# Fitting a minibinder to a PepSY-like protein

How can one small protein complement a surface that mixes greasy side chains with acids and hydrogen-bonding groups? Nonpolar surface needs covering, while polar groups need partners to replace the water they lose. That is the problem posed by the putative beta-lactamase-inhibitor-like PepSY-like domain-containing protein from Elizabethkingia. All structures and binding outcomes here are computed estimates, and none has been measured.

Target sequence: MKKVFLTVLSVFTLSTAFISCNDGGDIAIETTEVKTTDLPVKAQAFLTAGYGDVQVKEVRKADIGDGKFAYTVELVDGSRIDFDNNGDWTTIDSKVKPVPTAAVPAAITAYIKTNYQPGDVITYINKNQKGYFVKITNNIKLTFDANGNFTNNGW

Starting binder, 86 residues: SEEEAKKEFLKKIKGYKKKSDKLVDILDENPGDSDDYYEKFLIHQNEKVIKIMEESEIEDEEVKEELEKIKEDLIKQIEKLRKELQ

Predicted structure:
């Protein structure tokens, strides 16, 4: 057997950077801790604009192949913001203050204002190719399409 | 021994396969709890593991057959994940 076996063994010792709870357990993704200034400029601007009053606790960088990276930012208040390689946010899990209004498509904000109480706020938003997955007050889950139009309750 | 090294390699590949299967199930069951980059990461990891299996110089026919089955399954996962990212 050749040195390839030692390389395989090292690959399987990866640890998770994913902290959120999923059914069935944690998902392990290899990450490297980096500085806030190592984030894409667009991600840095988002943090300043939406979370400038909250100190960054940790920034982690994940190699997702094809020369591209993803980033996870943990704030001191326990909030988490994920960014793609371009610095566009992909997940905002805001533990203390609401998800910044500027991050949310106006159609989603309008739907919630129309159909829920004035005190109900967005606490979580995930954006992917299928659309938006939103949590509001009391862990109410809502799904919207890529244009921000409501599609269904639940995920 | 060489025999123990082959068994340990196969065991590690099988361990990876179990983890990749579980991750695919979690992603399928929790569409709002994951970013597209988890699918991209898994595609990348499957490609790395497939390459490691292809570069292995294992002559044991039983082990080679088991590795080929796992390789086929990992390729199917890649195809599924790429389709979902479209």
């Amino acid at each position: 057997m050749k040195k390839v076996f030692l390389t395989v063994l090292s690959v399987f010792t990866l640890s998770t950077a994913f902290i959120s709870c999923n059914d069935g357990g944690d998902i392990a993704i290899e990450t490297t801790e980096v500085k806030t200034t190592d984030l894409p400029v667009k991600a840095q601007a988002f943090l300043t604009a939406g979370y400038g009053d909250v100190q960054v606790k940790e920034v982690r960088k994940a190699d997702i192949g094809d020369g591209k990276f993803a980033y996870t930012v943990e704030l001191v208040d326990g909030s988490r913001i994920d960014f793609d390689n371009n610095g566009d946010w992909t997940t905002i899990d805001s533990k203390v203050k609401p998800v910044p209004t500027a991050a949310v498509p106006a159609a989603i904000t309008a739907y919630i204002k129309t159909n829920y109480q004035p005190g109900d706020v967005i606490t979580y938003i995930n954006k992917n190719q299928k659309g938006y997955f939103v949590k509001i007050t009391n862990n109410i889950k809502l799904t919207f399409d890529a244009n921000g139009n409501f599609t269904n309750n639940g995920w | 021994s060489e025999e123990e090294a082959k068994k340990e390699f196969l065991k590690k590949i099988k361990g990876y396969k179990k983890k990749s299967d579980k991750l695919v199930d979690i992603l399928d069951e929790n569409p709002g709890d994951s970013d597209d980059y988890y699918e991209k990461f898994l595609i990348h990891q499957n490609e790395k593991v497939i390459k490691i299996m292809e570069e292995s110089e294992i002559e044991d026919e039983e082990v080679k057959e088991e590795l080929e089955k796992i390789k086929e399954d990992l390729i199917k996962q890649i195809e599924k994940l790429r389709k979902e990212l479209q």

The binder's first two helices and the loop between them meet a target helix and several strands. Every swap is in the binder, and each design is built on and compared with the baseline, the best design so far.

## The loop and its flanking helices

What happens with Ser34 to Gly and Glu55 to Arg?

Prediction: Binding becomes far less likely, and the baseline stays. Loop residue Ser34 has a backbone hydrogen bond to target Asn126, while Glu55 in the second helix only grazes target Val4. Glycine may loosen the loop, but the model finds no reliable placement, and neither swap is tested alone.

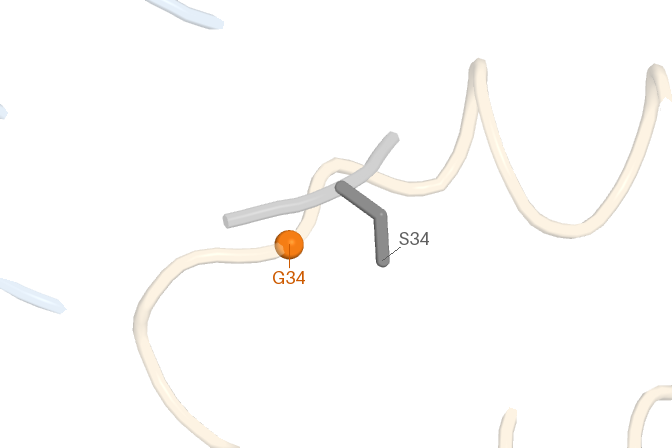
Ser34 to Gly, with no target residue near enough to draw; close-ups show old side chains in gray, new ones in orange and target residues in blue. Here and below, any dashes link polar atoms that lie close in one sampled model; only those that persist from model to model count as bonds in the text.

What about Phe9 to Gln with Gly32 to His?

Prediction: This design is less likely to bind and is dropped. Phe9 in the first helix rests on target Phe5 and Val8, and the backbone of loop residue Gly32 hydrogen-bonds to target Tyr124. Lost nonpolar contact or a crowded loop could be responsible, but the new pose is too uncertain to tell.

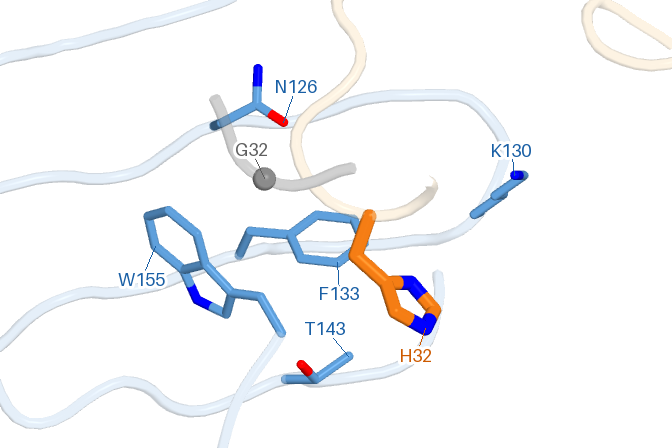
Gly32 to His, laid onto the earlier pose, near target Asn126, Phe133 and Trp155.

How do Lys22 to Gln and Ile26 to Lys fare in the first helix?

Prediction: The modelled chance of binding is about the same, so the baseline holds. Position 22 has no steady target contact either way. As the pose shifts, position 26 trades target Ile27 for Cys21, and binder Tyr37 picks up target Ile29, which may compensate.

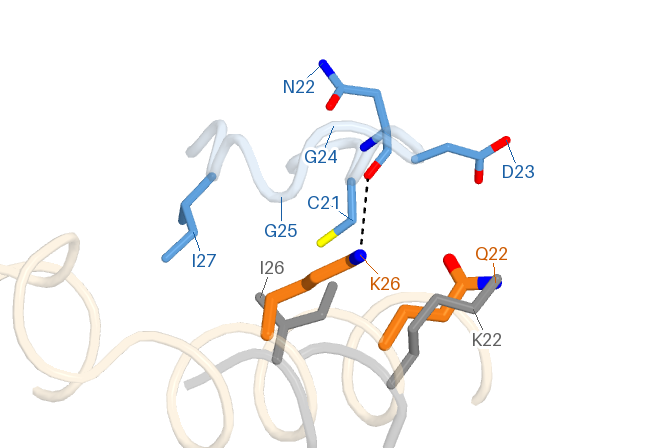
Ile26 to Lys and Lys22 to Gln, near target Cys21, Asp23 and Ile27.

And Lys12 to Arg with Asp36 to Ser?

Prediction: The model sees little difference, and neither swap is kept. Arg12 retains the first helix's contact with target Phe12, adds Val11 and hydrogen-bonds to Ser15. In the second helix, Ser36 gives up the aspartate's contacts with target Asn128 and Gln129. Gains and losses may cancel in the shifted pose.

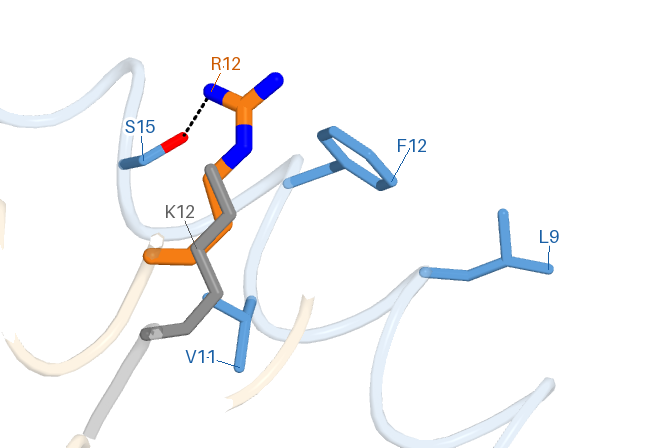
Lys12 to Arg, near target Val11, Phe12 and Ser15.

What does Gly32 to Ala do alone?

Prediction: It makes binding less likely and is set aside. Glycine's backbone bond to target Tyr124 gives way to an uncertain pose. The loop, in its present form, may accommodate even a methyl group poorly.

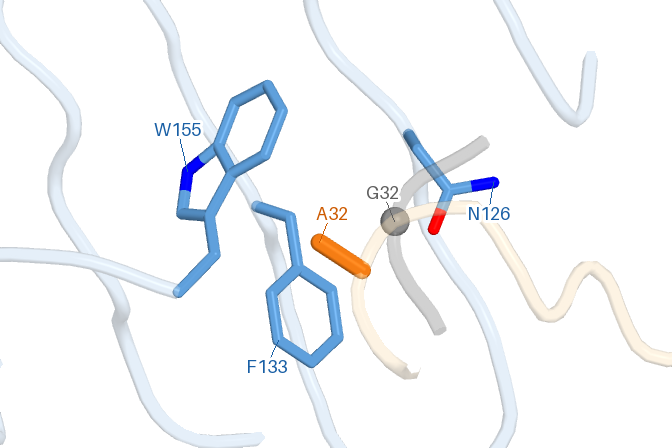
Gly32 to Ala, near target Asn126, Phe133 and Trp155.

What follows from Gly32 to Trp with Asp36 to Asn?

Prediction: The design is far less likely to bind and is discarded. In the baseline, Gly32 bonds to target Tyr124, and Asp36 lies against target Asn128 and Gln129. No dependable pose emerges. Since losing Asp36 is tolerated alongside Arg12, tryptophan's bulk is the likelier cause, though this is an inference.

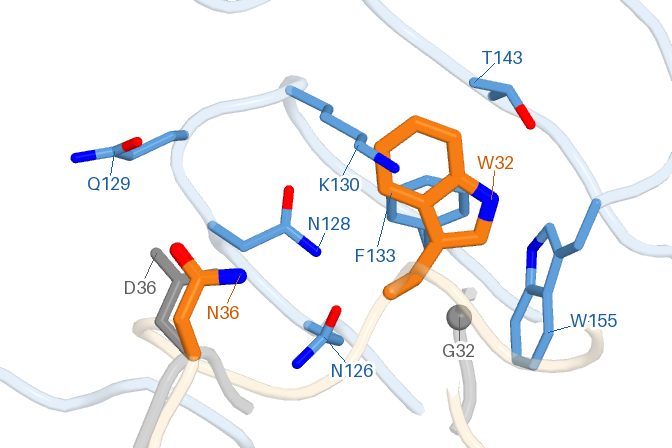
Gly32 to Trp and Asp36 to Asn, laid onto the earlier pose, near target Asn128, Gln129, Phe133 and Trp155.

## The second helix and the loop beside it

What comes of Phe41 to Tyr?

Prediction: Binding is more likely, by the model, and this becomes the baseline. The ring, in the second helix, still covers target Ile29, but now also touches Glu30 and hydrogen-bonds to its backbone. The added hydroxyl appears to supply a polar anchor without sacrificing nonpolar contact.

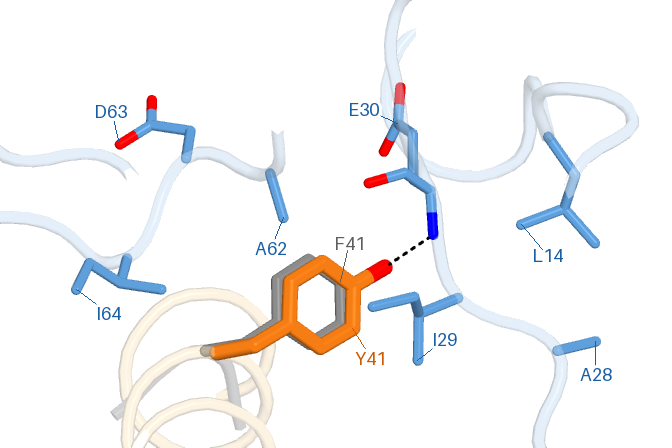
Phe41 to Tyr, near target Ile29, Glu30 and Ile64.

How does the binder respond to Gly32 to Leu and Tyr37 to Leu?

Prediction: Its chance of binding falls steeply, so the baseline stands. Tyr37 in the second helix sits against target Ile64, Ala70 and Asp82 and hydrogen-bonds to Thr72. Leucine has neither its ring nor its hydroxyl, and also adds bulk where Gly32 meets target Tyr124. Without a trustworthy pose, the effects cannot be separated.

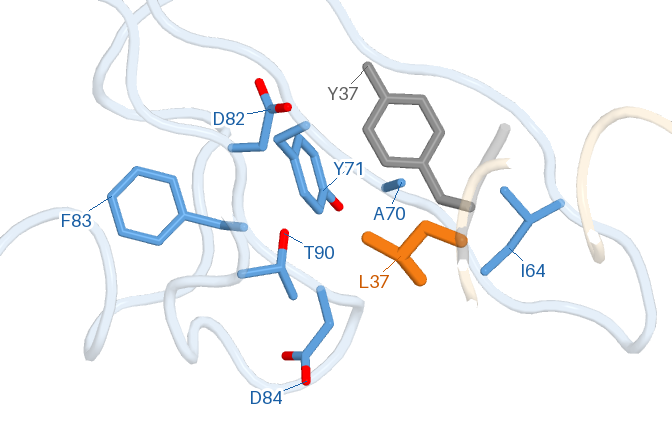
Tyr37 to Leu, near target Ile64, Ala70, Asp82 and Thr90.

What about Gly15 to Glu with Asp33 to Leu?

Prediction: The model rates this design more likely to bind, and both swaps carry forward. Asp33 only brushes the target, including acidic Asp23, whereas Leu33 settles against target Tyr124. The pose shifts, and binder Ser34 gains a backbone bond to target Asn128. Position 15 makes no steady contact either way, though replacing glycine may stabilize the first helix. Either swap could contribute.

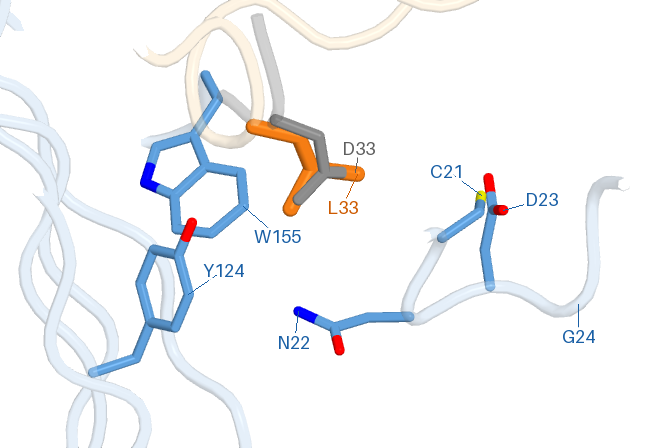
Asp33 to Leu, near target Asp23, Tyr124 and Trp155.

Where do Asp36 to Glu and Leu85 to Lys lead?

Prediction: They leave the design less likely to bind and are not kept. Position 36 leaves target Asn128 and Gln129, and its longer acid approaches target Asp84, where repulsion is plausible. In the third helix, position 85 loses its backbone bond to target Gln129. New first-helix contacts with target Ile19 and Cys21 apparently do not compensate.

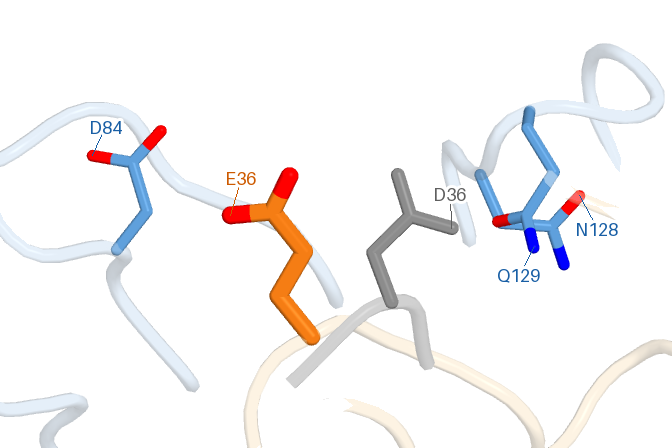
Asp36 to Glu, near target Asp84, Asn128 and Gln129.

## The loop against the target's strands

What happens with Ser34 to Phe and Asp35 to Ser?

Prediction: The pair makes binding more likely and sets a new baseline. Phe34 reaches target Ile27 and adds a backbone bond to Asn126 while keeping the one to Asn128. Ser35 loses hydrogen bonds to target Thr90 and Thr91, but still touches Thr90 and removes a negative charge near Asp82. In the shifted pose, the backbones of binder Pro31 and Gly32 also bond to target Asn126. Packing and charge relief may both help.

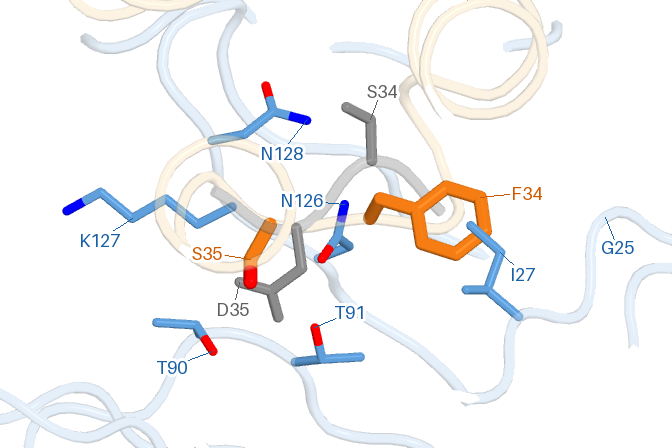
Ser34 to Phe and Asp35 to Ser, near target Ile27, Thr90, Asn126 and Asn128.

How do Leu27 to Gly and Gly32 to Val compare?

Prediction: Binding is much less likely, and both are dropped. Val32 reaches target Phe133 and Trp155, but its backbone bonds to Asn128 instead of Tyr124 and Asn126. Binder Pro31 and Phe34 also lose target Asn126, suggesting a displaced loop. Gly27 gives up a faint contact with target Ile27 and may weaken the first helix.

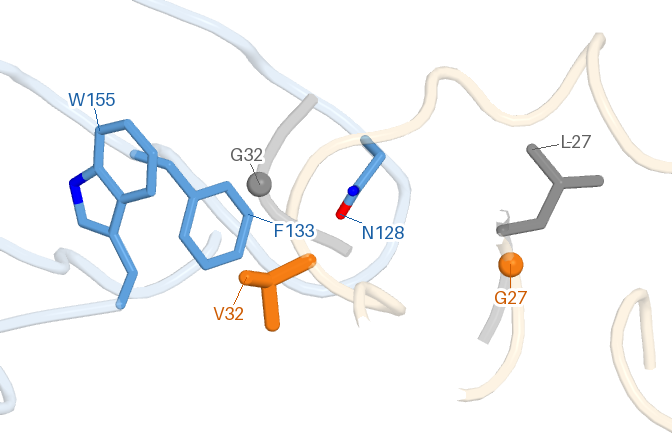
Gly32 to Val and Leu27 to Gly, with the old binder laid onto the new pose, near target Asn128, Phe133 and Trp155.

And Gly32 to Ala together with Tyr37 to Trp?

Prediction: This combination is more likely to bind and becomes the baseline. Ala32 touches target Phe133 and Trp155 while preserving backbone bonds to Tyr124 and Asn126. Trp37 keeps target Ile64 and Ala70, exchanging Asp82 and the Thr72 hydrogen bond for contact with Thr90. The pose shifts, bringing binder Leu33 and Phe34 onto target Cys21. Alanine alone was unfavorable in the starting design, so the remodelled loop or Trp37 may accommodate it, or Trp37 may outweigh its cost.

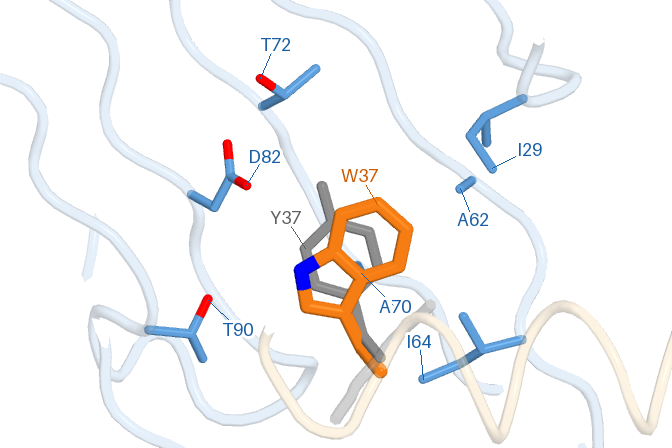
Tyr37 to Trp, near target Ile64, Ala70, Thr72 and Thr90.

What do Asn30 to His and Tyr38 to His change?

Prediction: The likelihood of binding hardly moves, and the baseline remains. In the loop, position 30 goes from grazing target Cys21 to resting on Gly24. His38 only skims target Ile19 and Ile29, which tyrosine covers. New hydrogen bonds from binder Ser35 to the target's Thr90 backbone, Thr91 and Asn126 may offset that loss.

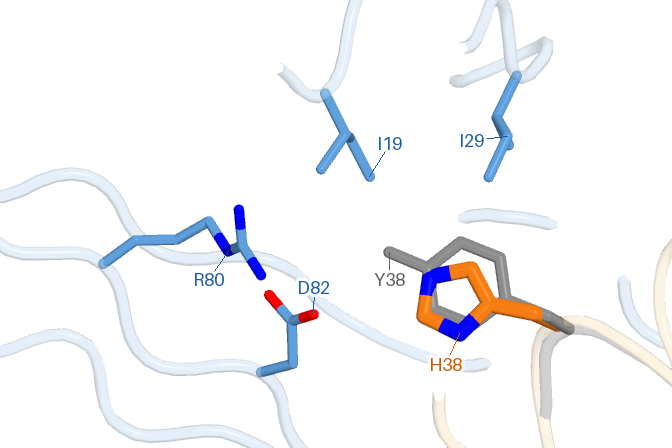
Tyr38 to His, near target Ile19, Ile29 and Asp82.

What is the effect of Ser35 to Gln?

Prediction: By the model, binding is less likely, so serine stays. Serine hydrogen-bonds to target Thr90, while glutamine reaches Asn126 and the backbones of Thr90 and Lys127. However, binder Pro31 loses its backbone bond to target Asn126, Ala32 loses its bond to target Tyr124, and Phe34 leaves target Cys21. The longer side chain seems to gain bonds at its neighbors' expense.

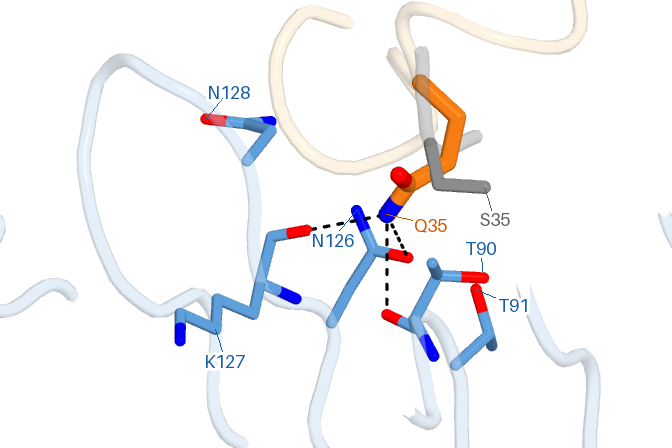
Ser35 to Gln, near target Thr90, Asn126 and Lys127.

## The whole interface

The best design carries Gly15 to Glu, Gly32 to Ala, Asp33 to Leu, Ser34 to Phe, Asp35 to Ser, Tyr37 to Trp and Phe41 to Tyr. It has a confidently modelled interface and is predicted to be far more likely to bind than the start.

Final sequence: SEEEAKKEFLKKIKEYKKKSDKLVDILDENPALFSDWYEKYLIHQNEKVIKIMEESEIEDEEVKEELEKIKEDLIKQIEKLRKELQ

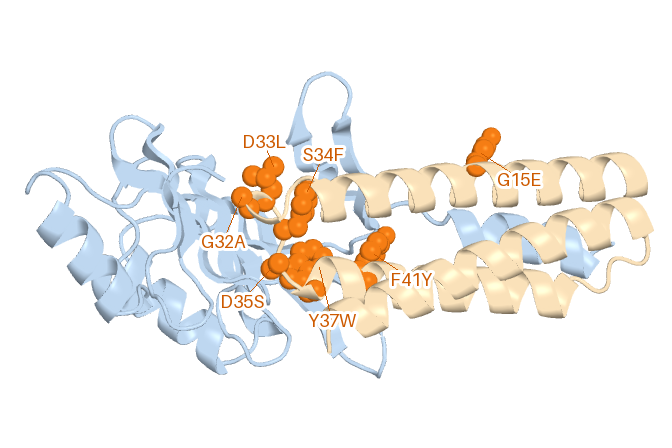
The final complex, with the target pale blue, the binder pale orange and side chains that differ from the start as orange spheres.

The predictions favor a binder loop whose backbone hydrogen-bonds to target Tyr124, Asn126 and Asn128. They favor a small residue at binder position 32, with alanine succeeding only in the later design, nonpolar side chains at 33 and 34 against target Cys21 and Ile27, and a short, neutral polar residue at 35 beside target Thr90. In the second helix, they favor a large aromatic at 37 against target Ile64 and Ala70, and tyrosine at 41 to cover target Ile29 and bond to the Glu30 backbone. Binder Phe9, Leu23 and Ile26 supply further nonpolar contact from the first helix.

Most of these preferences come from paired swaps, and Tyr41 is the only gain shown alone. The predictions argue against bulk at binder position 32, acids close to target Asp82 or Asp84, and side-chain bonds gained at the cost of the loop's backbone bonds.